Editing an antibody Fv against a bacterial CoA-binding protein

The target is a bacterial CoA-binding protein: MSVITNEADLERILGATRTIAVLGAHPAPAKPAHFVPDYLSKNGYTILPVNPDYPDELLWGLNPVATLADVDEAVEMVLVFRRPENLAGHAREILAMDPRPAYVWFQQGIRDDDVAGRLAAEGIDVVQDTCAMVMHKKRGLNDAVSL

The starting Fv, numbered sequentially along each chain, is: VH: EVQLQQSGPELVKPGASVKMSCKASGYTSSLDEVHWVKQKPGQGLEWIGYIIEAYGEIKYNEKFKGKATLTSDKSSSTAYMELSSLTSEDSAVYYCARYNDFQYWGQGTLVTVSA VL: DIVMTQSPATLSVTPGDRVSLSCRASQSVGKVLHWYRQKSHESPRLLIKYASELASGIPSRFSGSGSGSDFTLSINSVEPEDVGVYYCQNLRTIPFTFGSGTKLEIK

Computed backbone of the complex, before any changes:
Amino acid sequence: MSVITNEADLERILGATRTIAVLGAHPAPAKPAHFVPDYLSKNGYTILPVNPDYPDELLWGLNPVATLADVDEAVEMVLVFRRPENLAGHAREILAMDPRPAYVWFQQGIRDDDVAGRLAAEGIDVVQDTCAMVMHKKRGLNDAVSL
Amino acid sequence: EVQLQQSGPELVKPGASVKMSCKASGYTSSLDEVHWVKQKPGQGLEWIGYIIEAYGEIKYNEKFKGKATLTSDKSSSTAYMELSSLTSEDSAVYYCARYNDFQYWGQGTLVTVSA
Amino acid sequence: DIVMTQSPATLSVTPGDRVSLSCRASQSVGKVLHWYRQKSHESPRLLIKYASELASGIPSRFSGSGSGSDFTLSINSVEPEDVGVYYCQNLRTIPFTFGSGTKLEIK
């Protein structure tokens, strides 16, 4: 398992994912923490919002749960919209999930090589500093050309 | 510390177009939405749209589709708004606002449409 | 479009007064609402974000409350520099509409 940097692996990860826990999901449409998961939900992914600050918001048909421990479905991916200083704590939460996610994705602008390395050492494929929406759009374009 | 500098006032004729700019200077650490807001003389505020260049994300108030076009230039930290087919109803001050949920506002660009 | 209704339209006060400004949304905006002050001939200035979070550099005499469709901006002791027009803005649903404003005046 590794820290992922090439596009073929990013496409593979997005193709293998169905259910995504979104850590730091946000109700404001102008925020990446909203419009990226919103895009993914419209493209066939099940989105589980996680944010303690917005328990009464309805996001993608669900009220956000407070923590990853409160997620009661198996997920393939944890998509992270949290500042780097929070990532060590979230890594511990991720490693405590049962079953563990196969993938952890730090959104564009979010990087911590030490935390990523620790997750990777525990068998998780880690993506950093990459926009899942942008990569998903590239995957769709590449598929169309193959016809 | 962060400042938004908008381009200077424009006096233009009906039917023309105008393109104004909003340049960020000073410290900035994020991939921010840039919002544009209209204020006619003595009136309130009207949201036009936003652009987030890093994500290719652009949204308009439906009222301004076809009137306003938002673009940006990564290398200069500058966002642009072009207004087309100007009429007297477009005479207003136009603000840009960005970074950390509207923390920073430009000084405004006055557009006057006069025959 | 969500209509943001502000009241009162004008509020005349004495320095030191506690004041409350109202903003009502025609549909729920949750907590995704900002408050601004615009002084004469100036750009708007962010005061409160997400209904209750004090913006950077804003004095603690300003506070915000509310959720859903009813919101209040409070100034616990008005100062002469607080003169201006106060706007609320929906940021939950595009278009991100502003209220019509409350003008705060000093007697």

All structures and outcomes here come from computation, and none has been measured experimentally.

The first mutant combines heavy Tyr50Trp with light Arg92Ile, and given these edits, predicted binding drops sharply. In the starting design, our baseline, heavy Tyr50 rests on target Ala30, while light Arg92 lies against target Pro27, hydrogen bonds to its backbone and forms a salt bridge with target Glu57. The mutant cannot be placed reliably on the target. Isoleucine has none of arginine's polar chemistry and tryptophan may be too bulky, so either edit could be responsible.

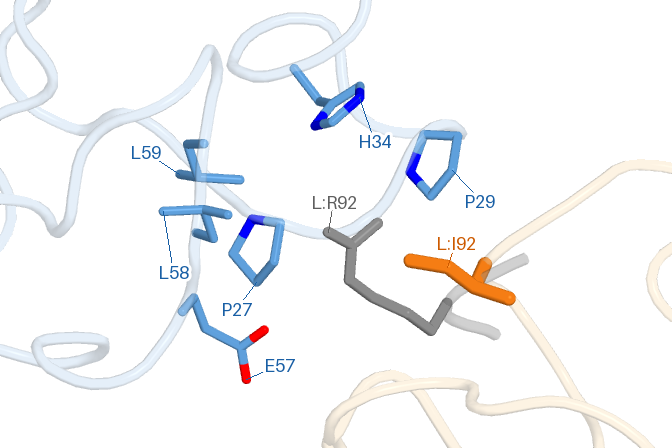
Light Arg92Ile is shown near target Pro27 and Glu57, with the old side chain gray, the new one orange and target residues blue. The close-ups each come from a single predicted structure, whose polar contacts are dashed; only those that persist from model to model count as bonds in the text.

If heavy Tyr55Asn and light Phe96Met are introduced, binding is expected to weaken greatly. Heavy Tyr55 sits among target Pro32, Phe35, Gln108, Cys131 and Met133, a largely nonpolar patch, and light Phe96 covers target Pro29 and Ala30. No trustworthy complex emerges for the mutant. Removing both rings probably costs too much packing surface, though their shares cannot be separated.

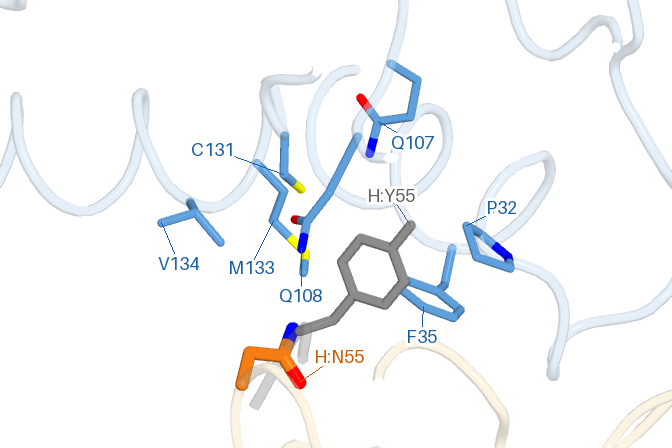
Heavy Tyr55Asn is overlaid on the baseline pose near target Pro32, Phe35, Cys131 and Met133.

With light Val32Tyr and light Phe96Lys, modelled target engagement is greatly reduced relative to the baseline. Light Val32 normally fits against target Pro27 and Ala28, next to the stretch that light Phe96 covers. The mutant's position is uncertain, but tyrosine could crowd this loop, and lysine would bring a charge onto a nonpolar surface.

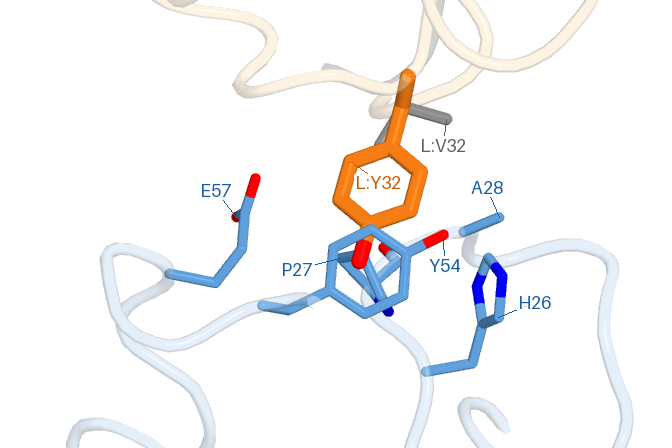
Light Val32Tyr is overlaid on the baseline pose near target His26, Pro27 and Ala28.

If the binder undergoes light Arg92Lys alone, its complex is predicted to form less readily. Lysine keeps the salt bridge to target Glu57 but loses both the packing and the backbone hydrogen bond at target Pro27. Elsewhere, heavy Glu57 loses contact with target Phe35. Positive charge thus seems to be only part of the job: arginine's broad guanidinium group can serve an acid and a backbone carbonyl together more easily than lysine's amine can.

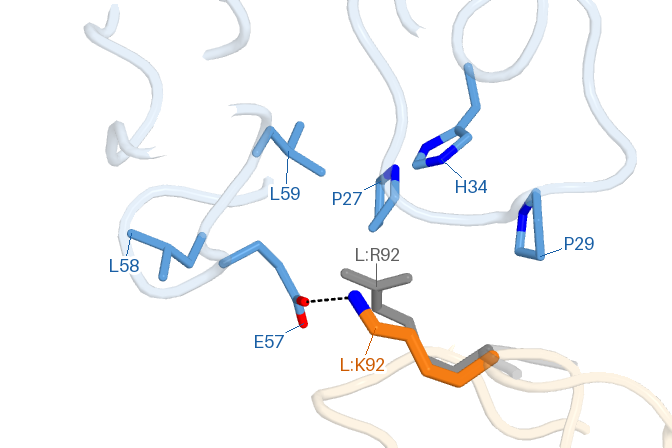
Light Arg92Lys is shown with target Pro27, Pro29 and Glu57.

Modelling suggests that, upon light Leu91Met, the binder loses much of its affinity. Light Leu91 only grazes target Ala28 and Pro29, and the mutant has no dependable placement, so the contacts do not explain a loss this large. The leucine may help shape the loop that carries light Arg92 and Phe96.

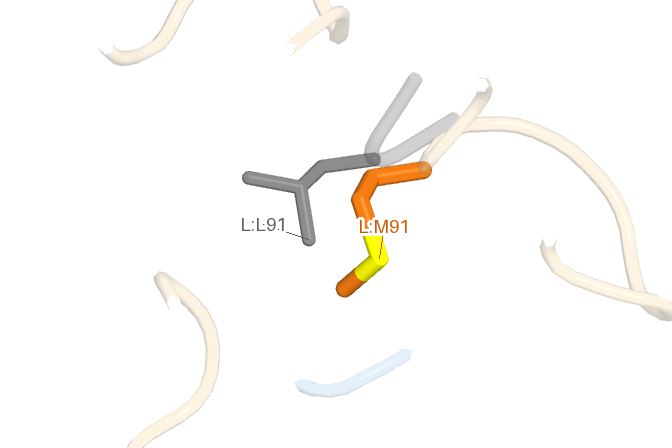
Light Leu91Met is shown with no target residue near enough to draw.

Given heavy Tyr55Thr and light Tyr50Gln, computed binding falls steeply. The edits take one ring from the patch around target Phe35 and another from target His26, and the binding geometry becomes uncertain. Smaller polar side chains presumably cover these surfaces poorly, although this pair does not tell us what light Tyr50 is worth alone.

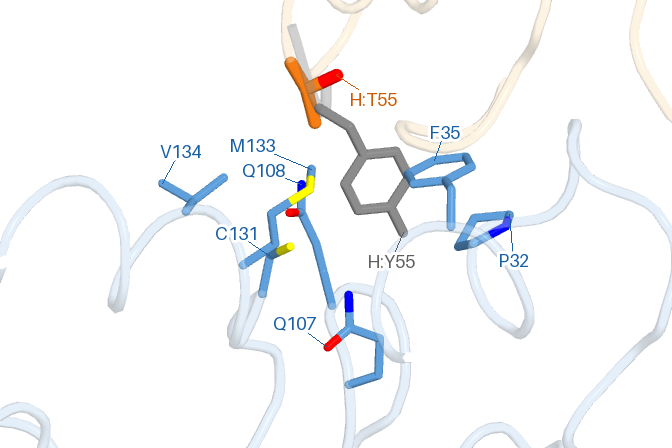
Heavy Tyr55Thr is superimposed on the baseline pose beside target Phe35, Gln108 and Met133.

If heavy Asp101Gln and light Arg92Leu are introduced, predicted binding becomes far weaker. In the baseline, heavy Asp101 pairs with target Lys31 and light Arg92 with target Glu57. Neutral replacements can form neither salt bridge, which is a plausible cause, but the mutant's complex is too uncertain for its contacts to be read.

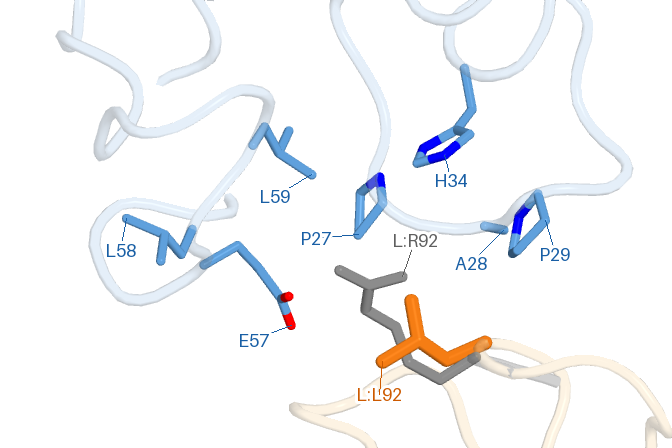
Light Arg92Leu is overlaid on the baseline pose near target Pro27 and Glu57.

The predicted effect of light Gly30Arg with light Arg92Tyr is a large reduction in target engagement. Light Gly30 lies at the fringe of target Glu57, so an arginine there might in principle replace the charge removed from light position 92. Yet no convincing complex results. The arginine may need its original position, or the loop may need its glycine.

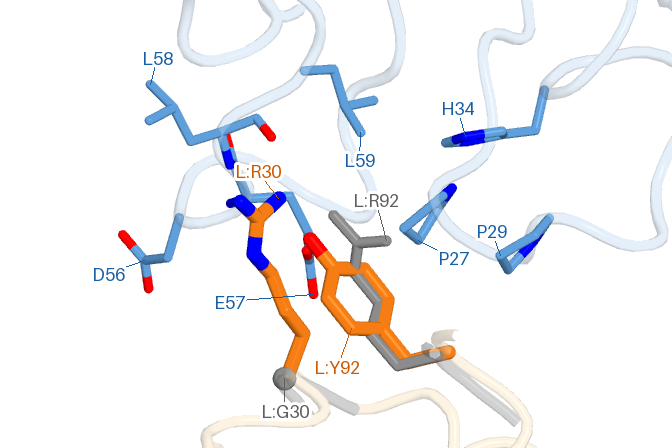
Light Arg92Tyr and Gly30Arg are superimposed on the baseline pose near target Pro27, Asp56 and Glu57.

If the binder undergoes light Ile94Tyr, the complex is expected to form more readily. The isoleucine has no lasting contact with the target, whereas tyrosine lies against target Pro29 and hydrogen bonds to its backbone. Aromatic rings pack well on proline, and the longer reach probably extends the light chain's hold on this loop. This mutant becomes the baseline.

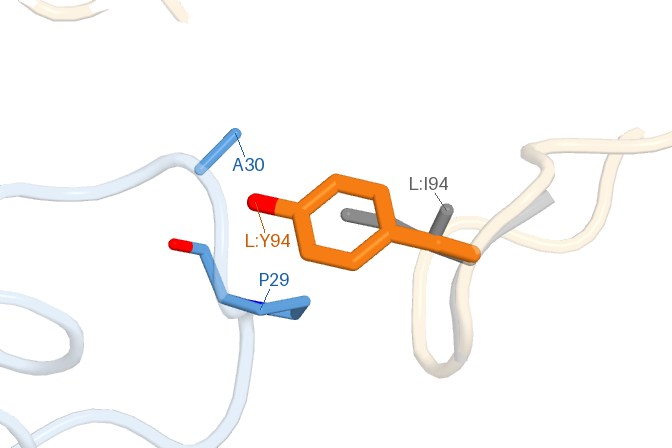
Light Ile94Tyr is shown beside target Pro29 and Ala30.

Modelling suggests that, upon heavy Glu33Ala and heavy Glu57Ile, the binder gains affinity. Heavy Glu33 only brushes target Ala30, and alanine makes no persistent contact. Heavy Glu57 in this baseline just skims target Met133, while isoleucine settles against target Phe35. The gain comes even though light Tyr94 loses its hydrogen bond to target Pro29. Better hydrophobic packing and the removal of acids near nonpolar surface could both contribute, and neither edit is tested alone. Both are carried into the new baseline, alongside light Ile94Tyr.

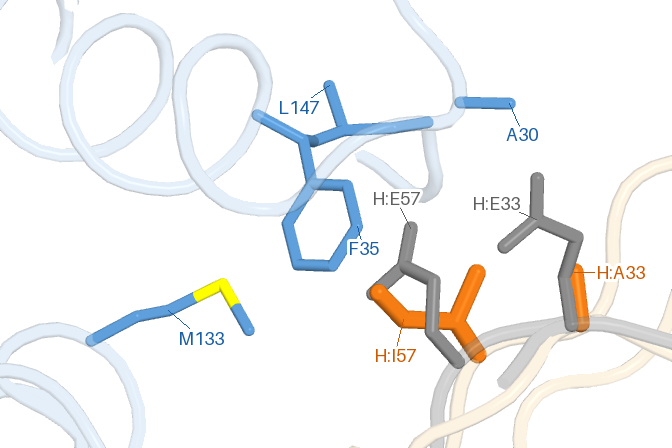
Heavy Glu57Ile and Glu33Ala are shown with target Ala30, Phe35 and Met133.

Predicted binding, given light Val32Ser, drops a long way. Valine fits against target Pro27 and Ala28, but serine hardly reaches either. Since this is a single edit, it suggests that a modest hydrophobic contact matters a great deal here, and that a smaller, polar side chain leaves the space poorly filled.

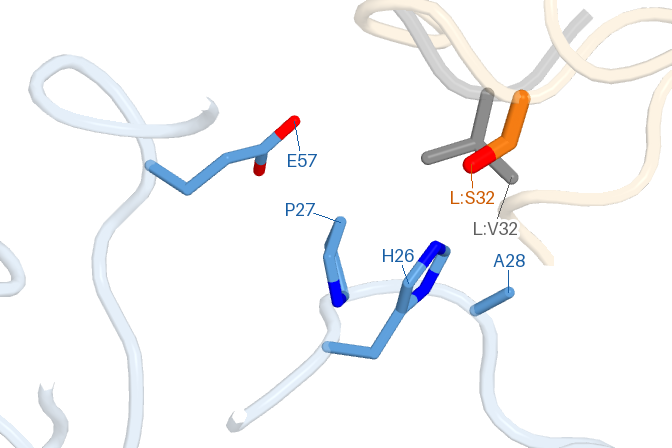
Light Val32Ser is shown near target His26, Pro27 and Ala28.

If heavy Ser30Asp and heavy Leu31Arg are introduced, binding is expected to stay about the same. Neither residue at heavy position 30 engages the target consistently, and arginine leans on target Gln108 as leucine does. Heavy Tyr55 picks up packing and a hydrogen bond with that glutamine, without a clear net benefit. This edge of the interface appears tolerant, and the baseline is unchanged.

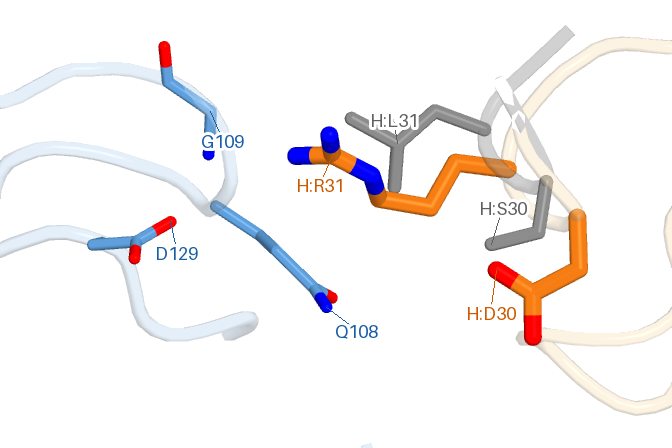
Heavy Leu31Arg and Ser30Asp are shown with target Gln108, Gly109 and Asp129.

With heavy Tyr55Ser, computed target engagement is much reduced relative to the baseline. Tyrosine presses against target Phe35, Cys131 and Met133, whereas serine makes only glancing contact with target Met133, Val134 and Lys137. Heavy Ser30 gains a hydrogen bond to target Gln108 and heavy Ile57 reaches target Met133, but these do not compensate. The ring seems essential to filling this patch, which agrees with the earlier mutants carrying asparagine or threonine here.

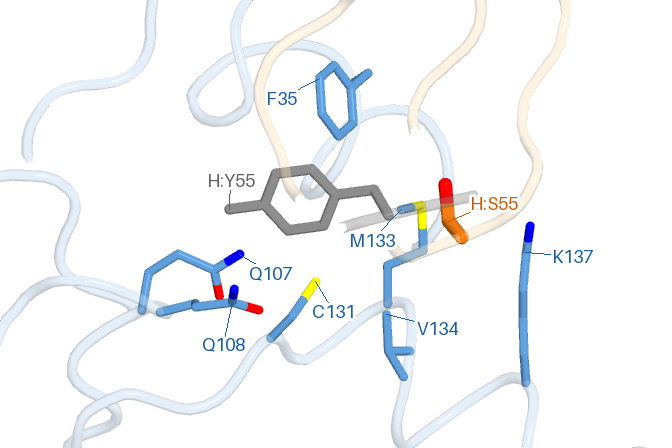
Heavy Tyr55Ser is shown among target Phe35, Cys131, Met133, Val134 and Lys137.

If the binder undergoes heavy Gly56Asp, its complex is predicted to form about as readily as before. Neither glycine nor aspartate holds a contact with the target, so the new charge probably faces solvent, even though the neighbours on both sides pack into the interface. The edit is not kept.

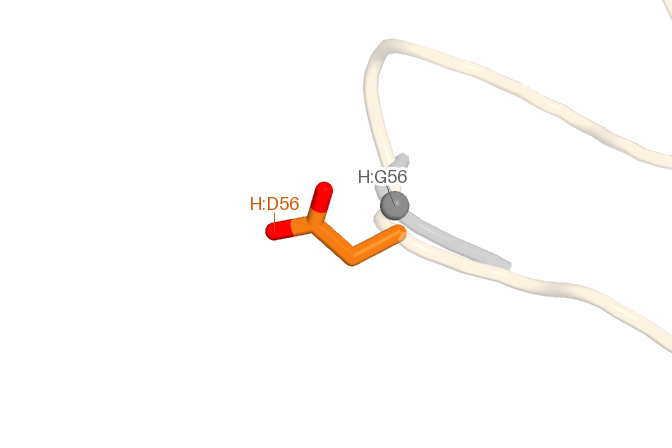
Heavy Gly56Asp is shown with no target residue close enough to include.

Modelling suggests that, upon heavy Tyr55Phe and light Phe96Met, the binder loses affinity. Phenylalanine at heavy position 55 stays on target Phe35 and Cys131, giving up target Met133 while adding target Pro32 and Gln108. Methionine at light position 96 loses the ring's packing on target Pro29 and Ala30 and only brushes the latter, although light Tyr94 regains its backbone hydrogen bond to target Pro29. The contacts make the methionine a suspect, but the missing tyrosine hydroxyl could also matter.

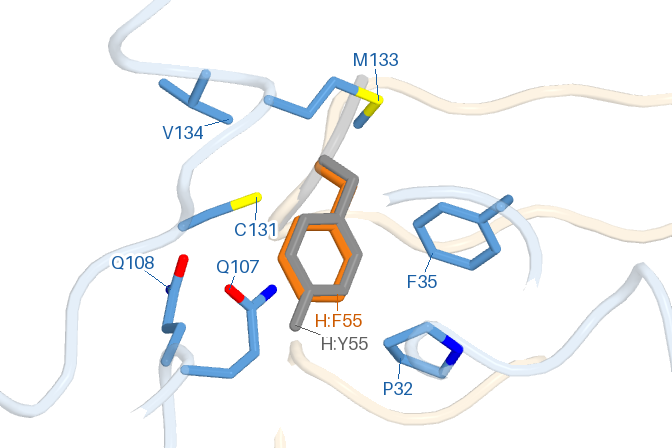
Heavy Tyr55Phe is shown with target Pro32, Phe35, Gln108, Cys131 and Met133.

Given heavy Tyr50Ser, predicted binding drops. Tyrosine rests on target Ala30, and serine keeps no stable contact, presumably because it is too short. Tryptophan at this position appears only alongside light Arg92Ile, so whether a larger ring could serve remains open.

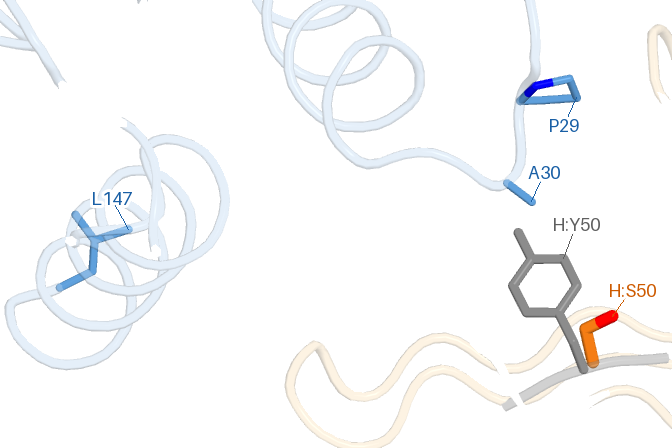
Heavy Tyr50Ser is shown near target Pro29, Ala30 and Leu147.

The best design overall carries light Ile94Tyr, heavy Glu33Ala and heavy Glu57Ile. Its interface is modelled with confidence, and it is predicted to bind far better than the starting design.

Its sequence is: VH: EVQLQQSGPELVKPGASVKMSCKASGYTSSLDAVHWVKQKPGQGLEWIGYIIEAYGIIKYNEKFKGKATLTSDKSSSTAYMELSSLTSEDSAVYYCARYNDFQYWGQGTLVTVSA VL: DIVMTQSPATLSVTPGDRVSLSCRASQSVGKVLHWYRQKSHESPRLLIKYASELASGIPSRFSGSGSGSDFTLSINSVEPEDVGVYYCQNLRTYPFTFGSGTKLEIK

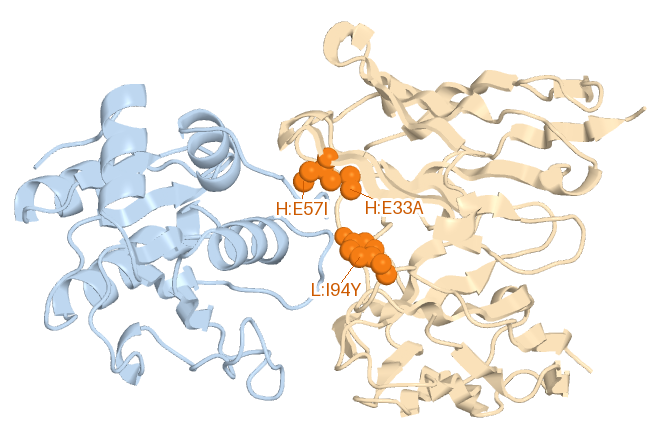
The whole final complex is shown with the target pale blue, the binder pale orange and the side chains that differ from the start as orange spheres.

On this target, the predictions favor close coverage of two surfaces. The first is the target loop from His26 to Ala30, which suits a compact hydrophobic side chain at light Val32 and aromatic rings at light Tyr94 and heavy Tyr50. Light Phe96 and light Tyr50 probably belong with them, though they are only edited in pairs. Light position 92 does best with arginine, which joins the backbone of target Pro27 to target Glu57, and light Leu91 is worth keeping despite its scant contact. In the final model, light Lys31 also hydrogen bonds to the backbone of target Asp53 and lies against target Tyr54, while the starting salt bridge from heavy Asp101 no longer appears; no mutant isolates either.

The second surface is the nonpolar patch of target Phe35, Cys131 and Met133. Here the predictions favor the aromatic ring of heavy Tyr55, flanked by heavy Ile52 and Ile57, with the acids at heavy positions 33 and 57 removed together. Charge is tolerated, without predicted gain, at heavy positions 30, 31 and 56. The things to avoid are shrinking the packing residues on either surface to small polar ones and replacing light Arg92, even with lysine.